# Tuning a nanobody against PilP, mutation by mutation

A methionine, long, flexible and oily, sits on a strand near the tail of PilP, a pilus assembly protein from Rhodobacterales. That strand, its neighbors and a nearby loop form the site for a 122-residue nanobody.

The target sequence: MTTDTPTNVAASATMPDMLSLQNLAVIGVMMGQDAPAALIRSRRGDIARVTTGETAFGVTISAIDAAQVVLTDRAGTQHVLMVPGR

The starting nanobody: QVQLVESGGGSAQPGGSLRLSCAVSGSTSNVAIVGWFRQAPGKQRELVARIFIGFRMTNYADSVKGRFTISRDNGWNTVYLQSNSLKPEDSAVYYCNVMLARRTIGEPDKYWGQGTQVTVSS

In silico complex, binder last:
Amino acid sequence: MTTDTPTNVAASATMPDMLSLQNLAVIGVMMGQDAPAALIRSRRGDIARVTTGETAFGVTISAIDAAQVVLTDRAGTQHVLMVPGR
Amino acid sequence: QVQLVESGGGSAQPGGSLRLSCAVSGSTSNVAIVGWFRQAPGKQRELVARIFIGFRMTNYADSVKGRFTISRDNGWNTVYLQSNSLKPEDSAVYYCNVMLARRTIGEPDKYWGQGTQVTVSS
Repeated sequence: MTTDTPTNVAASATMPDMLSLQNLAVIGVMMGQDAPAALIRSRRGDIARVTTGETAFGVTISAIDAAQVVLTDRAGTQHVLMVPGR
Repeated sequence: QVQLVESGGGSAQPGGSLRLSCAVSGSTSNVAIVGWFRQAPGKQRELVARIFIGFRMTNYADSVKGRFTISRDNGWNTVYLQSNSLKPEDSAVYYCNVMLARRTIGEPDKYWGQGTQVTVSS
């Protein structure tokens, strides 16, 4: 028996695919009383709010501070992105 | 353009120590992580230790915890790996690696040194 993977599961969600990581950026961080969070923007312009350990756009957030965010991609490769205003 | 010069490799007896150095020069204002990797013949390159400049954190491979210490000078321009209690299985080419902070993913952000050989006699 073949288990059909729905070709269009992404059509029932607003972000269907893992896209290229190119141009992915941090556009801000929130360092309040709650756990730190980052706002990241995908190549397509979609924005996700993520805390340490969460995944969006094919990357997992490994560390957040006021100046930098460390991201880990699916291959295990780390990237460091600057927070704007630095 | 970042340039890396490793030094301090060589031969050691089991139980001995070596101190590896990585001198980082060039356009260094965006250096975010400096690390040491190693590769033994027939094996894949593996992380040994790294230091996060802005977060003041370090990570170590389990195989070297308690024996190796990564550190930097005050200016961070030189990063050291103090390698104590050396074992024959630590024999490998050791590479310094620098990762830059970037505005977006997609720019070249990783640089490697030429490698320095560490040989621990059996």

Residues are numbered sequentially along each chain, not by an antibody scheme. All structures here are computed, as is every verdict on whether binding rises, falls or holds.

At the start, the nanobody's CDR3 loop runs along the target's H79 to M82 and reaches its N23 and L24. CDR2 covers target residues around V70, and CDR1 touches the target's V80. Every mutation is in the nanobody, and each variant is compared with the parent sequence, the best design so far.

## 1. What do I33→P in CDR1 and L100→N in CDR3 do?

Result: A large predicted loss. In the parent, I33 rests on the target's V80 and L100 grazes it, but the variant cannot be placed reliably. Proline may distort its loop, or asparagine may be too polar; the pair cannot be separated.

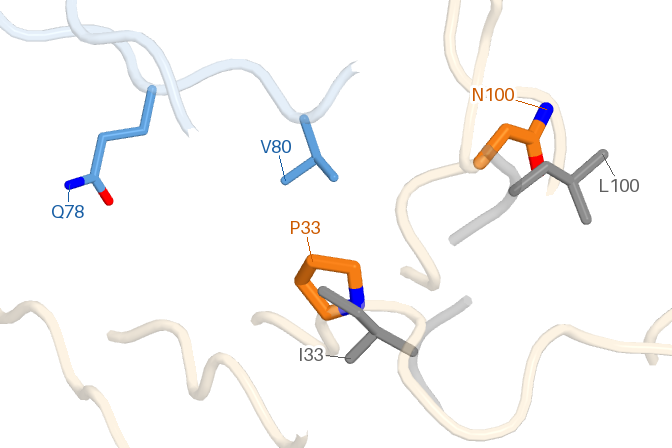
I33→P and L100→N near Q78 and V80, with old side chains gray, new ones orange and target residues blue. In every panel, a dashed line is a polar contact in that particular model; the text counts only contacts that most of the models share.

## 2. What about R102→I and T104→Y in CDR3?

Result: This variant is expected to be a stronger binder. I102 keeps arginine's backbone hydrogen bonds to the target's V80 and M82 and adds hydrophobic contact with L81. Y104 lies against the target's N23 and A25, where threonine met N23 and L24. Either mutation could be responsible, and both enter the parent sequence.

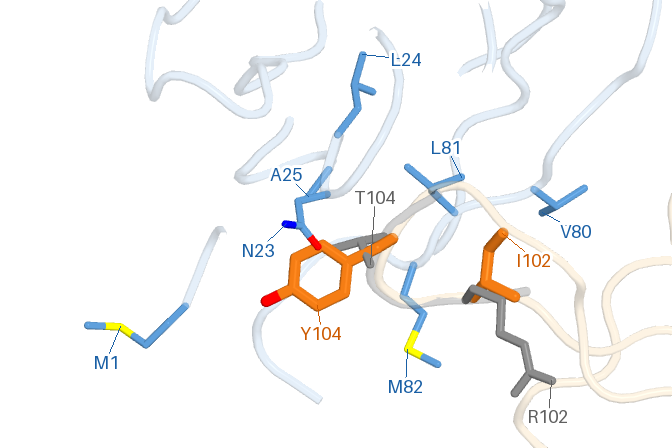
R102→I and T104→Y with target residues N23 to A25 and V80 to M82.

## 3. Does I102→V change anything?

Result: Predicted binding is about the same. The pose shifts and contact with the target's L81 disappears, but the backbone bonds hold. Valine, also branched and suited to strands, seems an adequate substitute. The parent keeps I102.

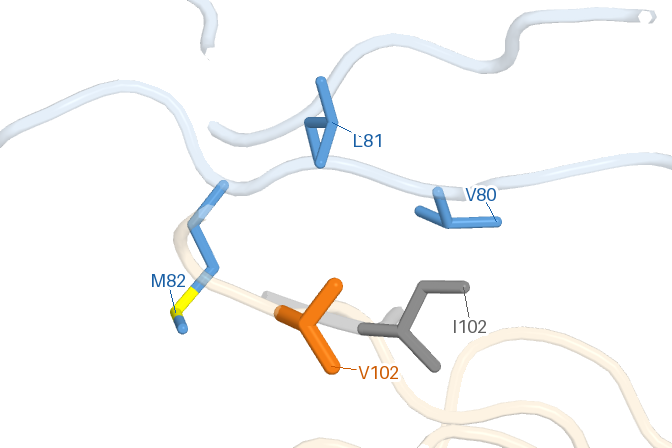
I102→V beside the target's V80, L81 and M82.

## 4. How do I102→R and I105→P fare in CDR3?

Result: The variant is expected to bind much more weakly. Arginine gives up contact with the target's L81. P105 loses isoleucine's contacts with the target's L21 and L71, along with its backbone bond to L24. Proline has no backbone NH to donate, a plausible cause, though both mutations may contribute.

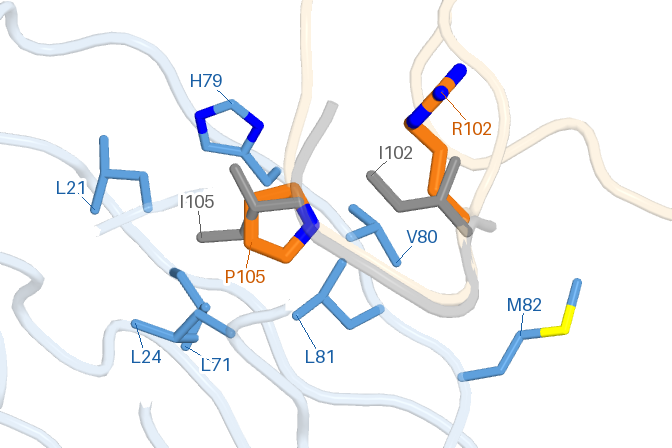
I102→R and I105→P with target residues including L21, L24, L71 and L81.

## 5. What happens with F52→W and F55→L in CDR2?

Result: Predicted binding drops sharply. The parent's F52 touches the target's V70, Q78 and V80, while F55 covers A63, I64, D65, Q68 and V70. No dependable pose emerges for the variant, so crowding by tryptophan and poorer coverage by leucine remain guesses.

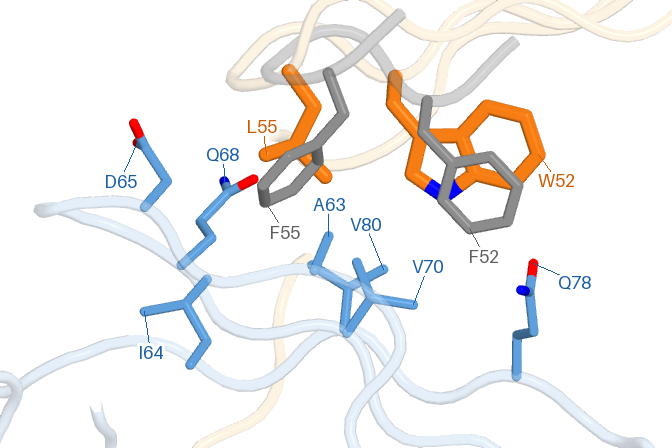
F52→W and F55→L near target residues A63 to D65, Q68, V70, Q78 and V80.

## 6. And F55→Y alone?

Result: A large loss is predicted. Tyrosine retains all of phenylalanine's partners and adds hydrogen bonds to the target backbone at Q68 and V69, so the contacts do not explain the outcome. Perhaps stripping water from the hydroxyl costs more than those bonds repay.

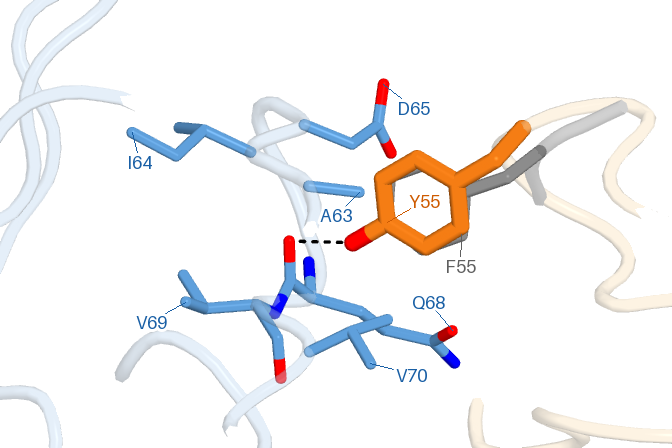
F55→Y among the target's A63 to D65 and Q68 to V70.

## 7. What does I105→L do in CDR3?

Result: A predicted gain, and L105 joins the parent sequence. Leucine keeps the backbone bond with the target's L24, still touches L24 and H79, and adds a hydrogen bond involving the backbone with N23. It loses the target's L21, L71 and L81, while the nanobody's Y104 picks up Q22. Fit against this loop may matter more than the number of neighbors.

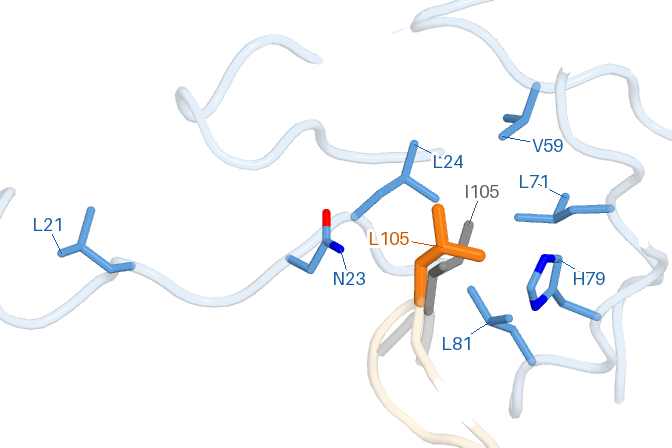
I105→L with target residues including N23, L24, L71 and H79.

## 8. What follows from L105→W?

Result: This is expected to be a far weaker binder. The pose shifts, and tryptophan lies against the target's Q22 to A25 and R41 to R43, without leucine's hydrogen bonds or its contact with H79. The ring is probably too bulky for leucine's spot.

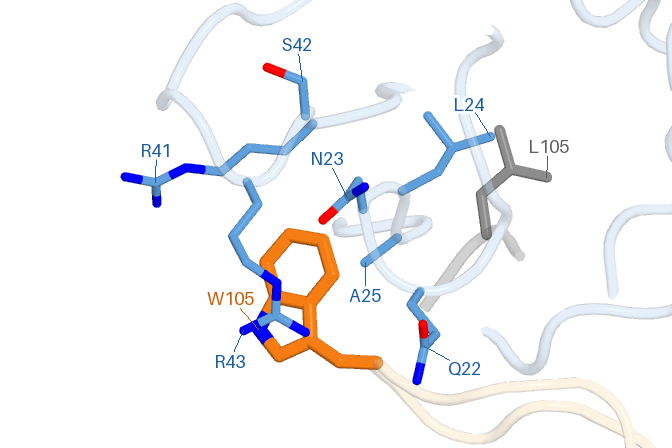
L105→W near the target's Q22 to A25 and R41 to R43, with the old binder laid onto the new pose.

## 9. How does Y104→S play out in CDR3?

Result: Weaker binding is expected. Tyrosine spans the target's Q22, N23 and A25, whereas little serine reaches only N23. The neighboring L105 also loses its hydrogen bond to N23, suggesting that the ring helps seat this stretch.

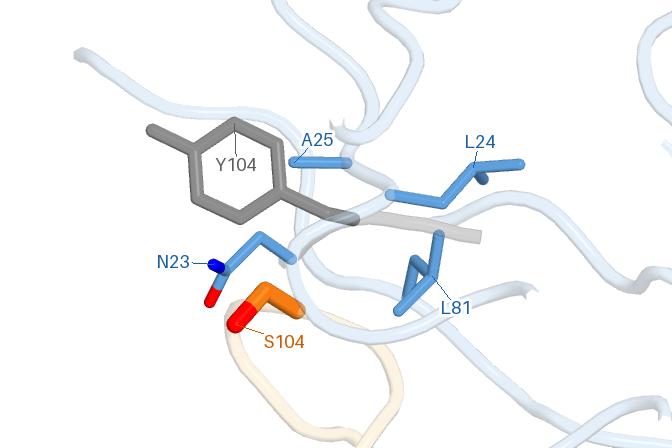
Y104→S near the target's N23, L24 and A25, with the old binder laid onto the new pose.

## 10. What do V34→E in CDR1 and A101→L in CDR3 bring?

Result: The pair gives a predicted gain, and both are carried forward. Position 34 makes no lasting target contact with either side chain. L101 adds the target's L81 to alanine's V80 and M82, plausibly covering this oily strand more fully. Nearby, the nanobody's R103 now reaches M82 and P84.

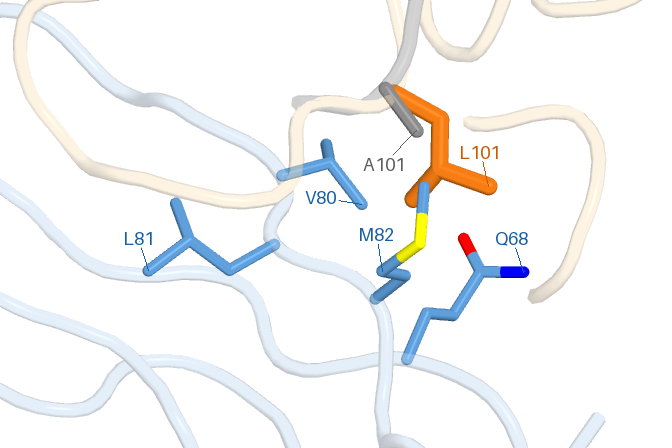
A101→L beside the target's Q68, V80, L81 and M82.

## 11. What about R50→G in CDR2 with L105→G in CDR3?

Result: The predicted loss is large, and the variant has no trustworthy pose. Glycines remove the side chain that hydrogen-bonds to the target's Q78 and the one that touches L24, L71 and H79. Either removal, or the added flexibility, could be the cause.

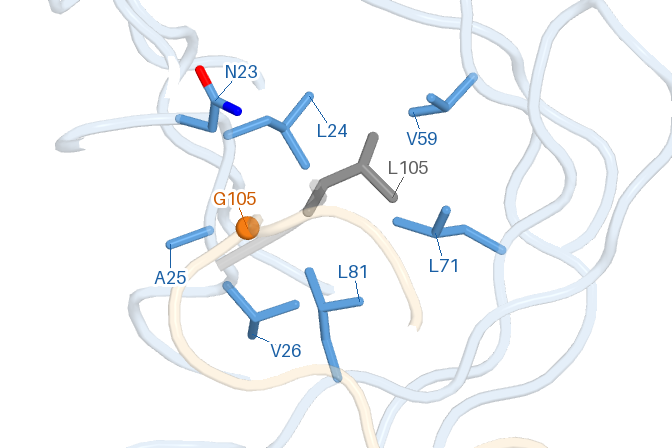
L105→G near the target's N23 to V26, L71 and L81, with the variant laid onto the earlier design's pose.

## 12. What does L101→A do on its own?

Result: It is expected to make a weaker binder. Alanine touches only the target's M82, giving up V80 and L81. Because the nanobody's E34 stays in place, this variant isolates leucine's contribution and supports its role in the earlier predicted gain.

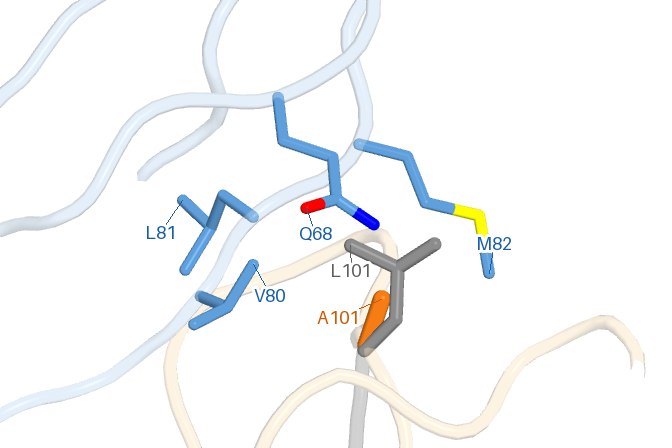
L101→A beside the target's Q68, V80, L81 and M82.

## 13. How do F55→N in CDR2 and G106→L in CDR3 fare?

Result: A steep predicted loss, with no reliable placement on the target. Small, polar asparagine replaces the ring covering the target's A63 and V70, and leucine adds bulk where glycine just brushes N23. Either could upset the fit.

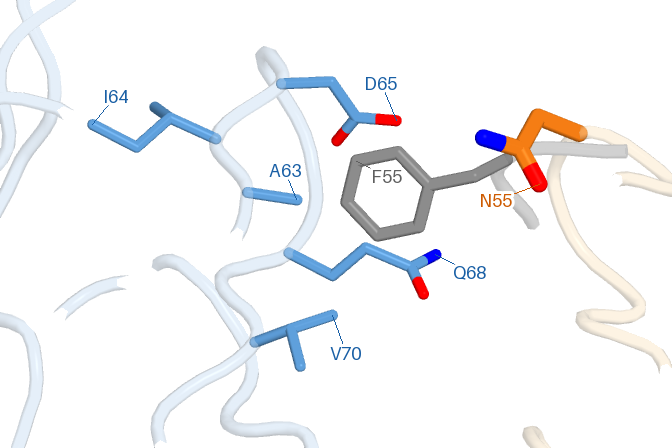
F55→N near the target's A63 to D65, Q68 and V70, with the variant laid onto the earlier design's pose.

## 14. What happens with Y104→L?

Result: Much weaker binding is expected. Like serine, leucine holds the target's N23 but loses A25, and the nanobody's L105 rearranges its contacts. A flat ring may suit this surface best, though the contacts do not show why leucine's predicted loss is so large.

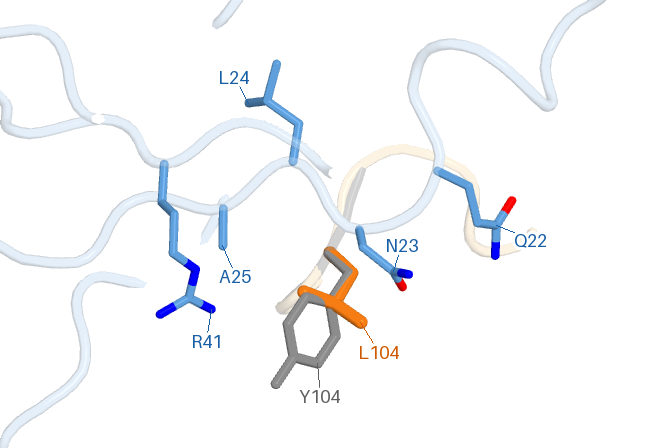
Y104→L near the target's Q22 to A25 and R41.

## 15. And F55→W together with Y104→F?

Result: A predicted loss. F104 keeps tyrosine's contacts with the target's N23 and A25. W55 loses the target's I64, and the nanobody's F52 comes away from V70 and Q78. That hints at crowding in CDR2, but the missing hydroxyl at 104 could also matter.

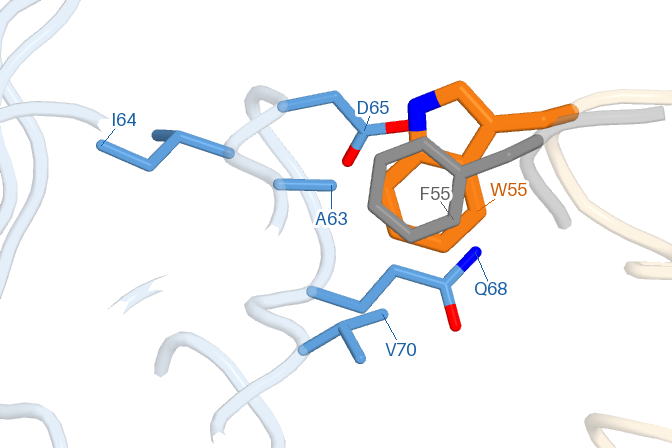
F55→W among the target's A63 to D65, Q68 and V70.

## 16. What do L101→Y and I102→T do?

Result: The variant is expected to be a much weaker binder. Y101 hydrogen-bonds to the target's Q68 and keeps V80 and M82 but loses L81. T102 preserves isoleucine's contacts. Both bring hydroxyls to a hydrophobic strand, which may be costly, though neither can be singled out.

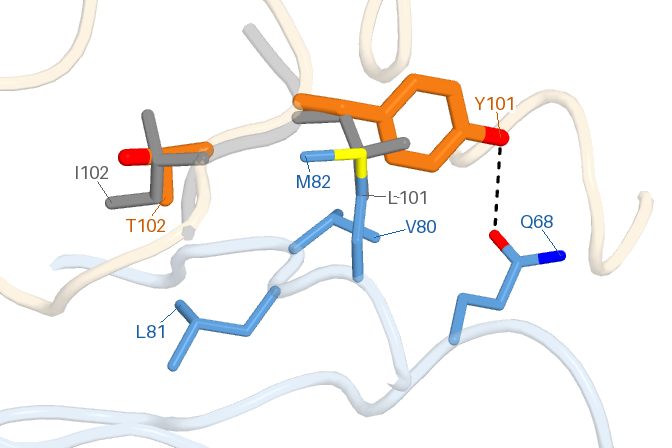
L101→Y and I102→T beside the target's Q68 and V80 to M82.

## 17. What is the effect of I102→A?

Result: Predicted binding falls a long way. The backbone bonds to the target's V80 and M82 remain, while contact with L81 goes. Valine loses that contact too without a predicted penalty, so the likelier explanation is that a branched side chain helps hold CDR3 in an extended shape.

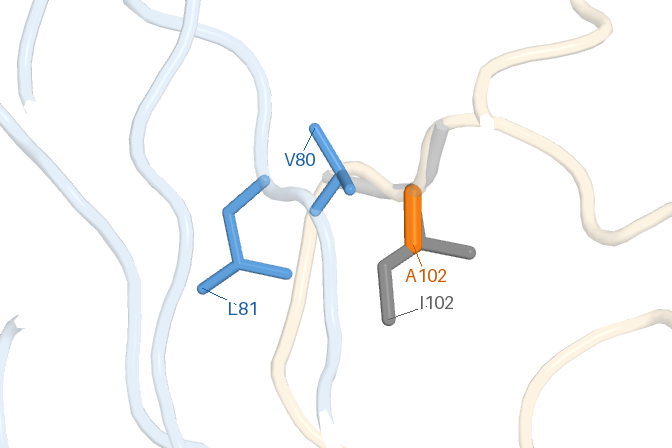
I102→A beside the target's V80 and L81.

## What PilP wants from a binder

The best design is variant 10, carrying V34→E, A101→L, R102→I, T104→Y and I105→L. It has a confidently modelled interface and is expected to be a far stronger binder than the starting nanobody.

Its sequence: QVQLVESGGGSAQPGGSLRLSCAVSGSTSNVAIEGWFRQAPGKQRELVARIFIGFRMTNYADSVKGRFTISRDNGWNTVYLQSNSLKPEDSAVYYCNVMLLIRYLGEPDKYWGQGTQVTVSS

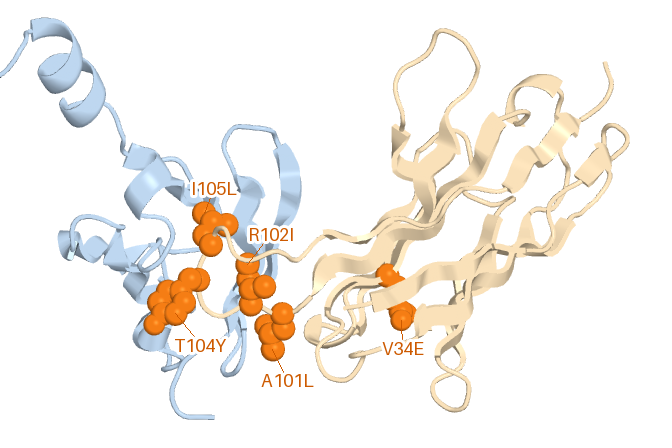
The final complex, with the target pale blue, the binder pale orange and side chains that differ from the start as orange spheres.

The predictions favor a CDR3 that pairs its backbone with the target's V80 and M82 and covers that strand with hydrophobic side chains: leucine at nanobody position 101, and isoleucine or valine at 102. They favor tyrosine at 104, against the target's N23 and A25, and leucine at 105, bonded through its backbone to the target's L24.

In CDR2, they favor phenylalanine at 55, over the target's A63 to D65, Q68 and V70. The nanobody's R50 and F52 also contact the target, at Q78 and V70, but are never changed alone, so their importance is less certain. E34 has no demonstrated role.

The predictions argue against alanine at 101 or 102, serine or leucine at 104, tryptophan at 105 and tyrosine at 55. Proline and glycine at 105 are suspect too, though each appears only alongside another mutation. On this surface, an extra hydrogen bond is no guarantee of a predicted gain, and a well-fitting side chain seems to count for more.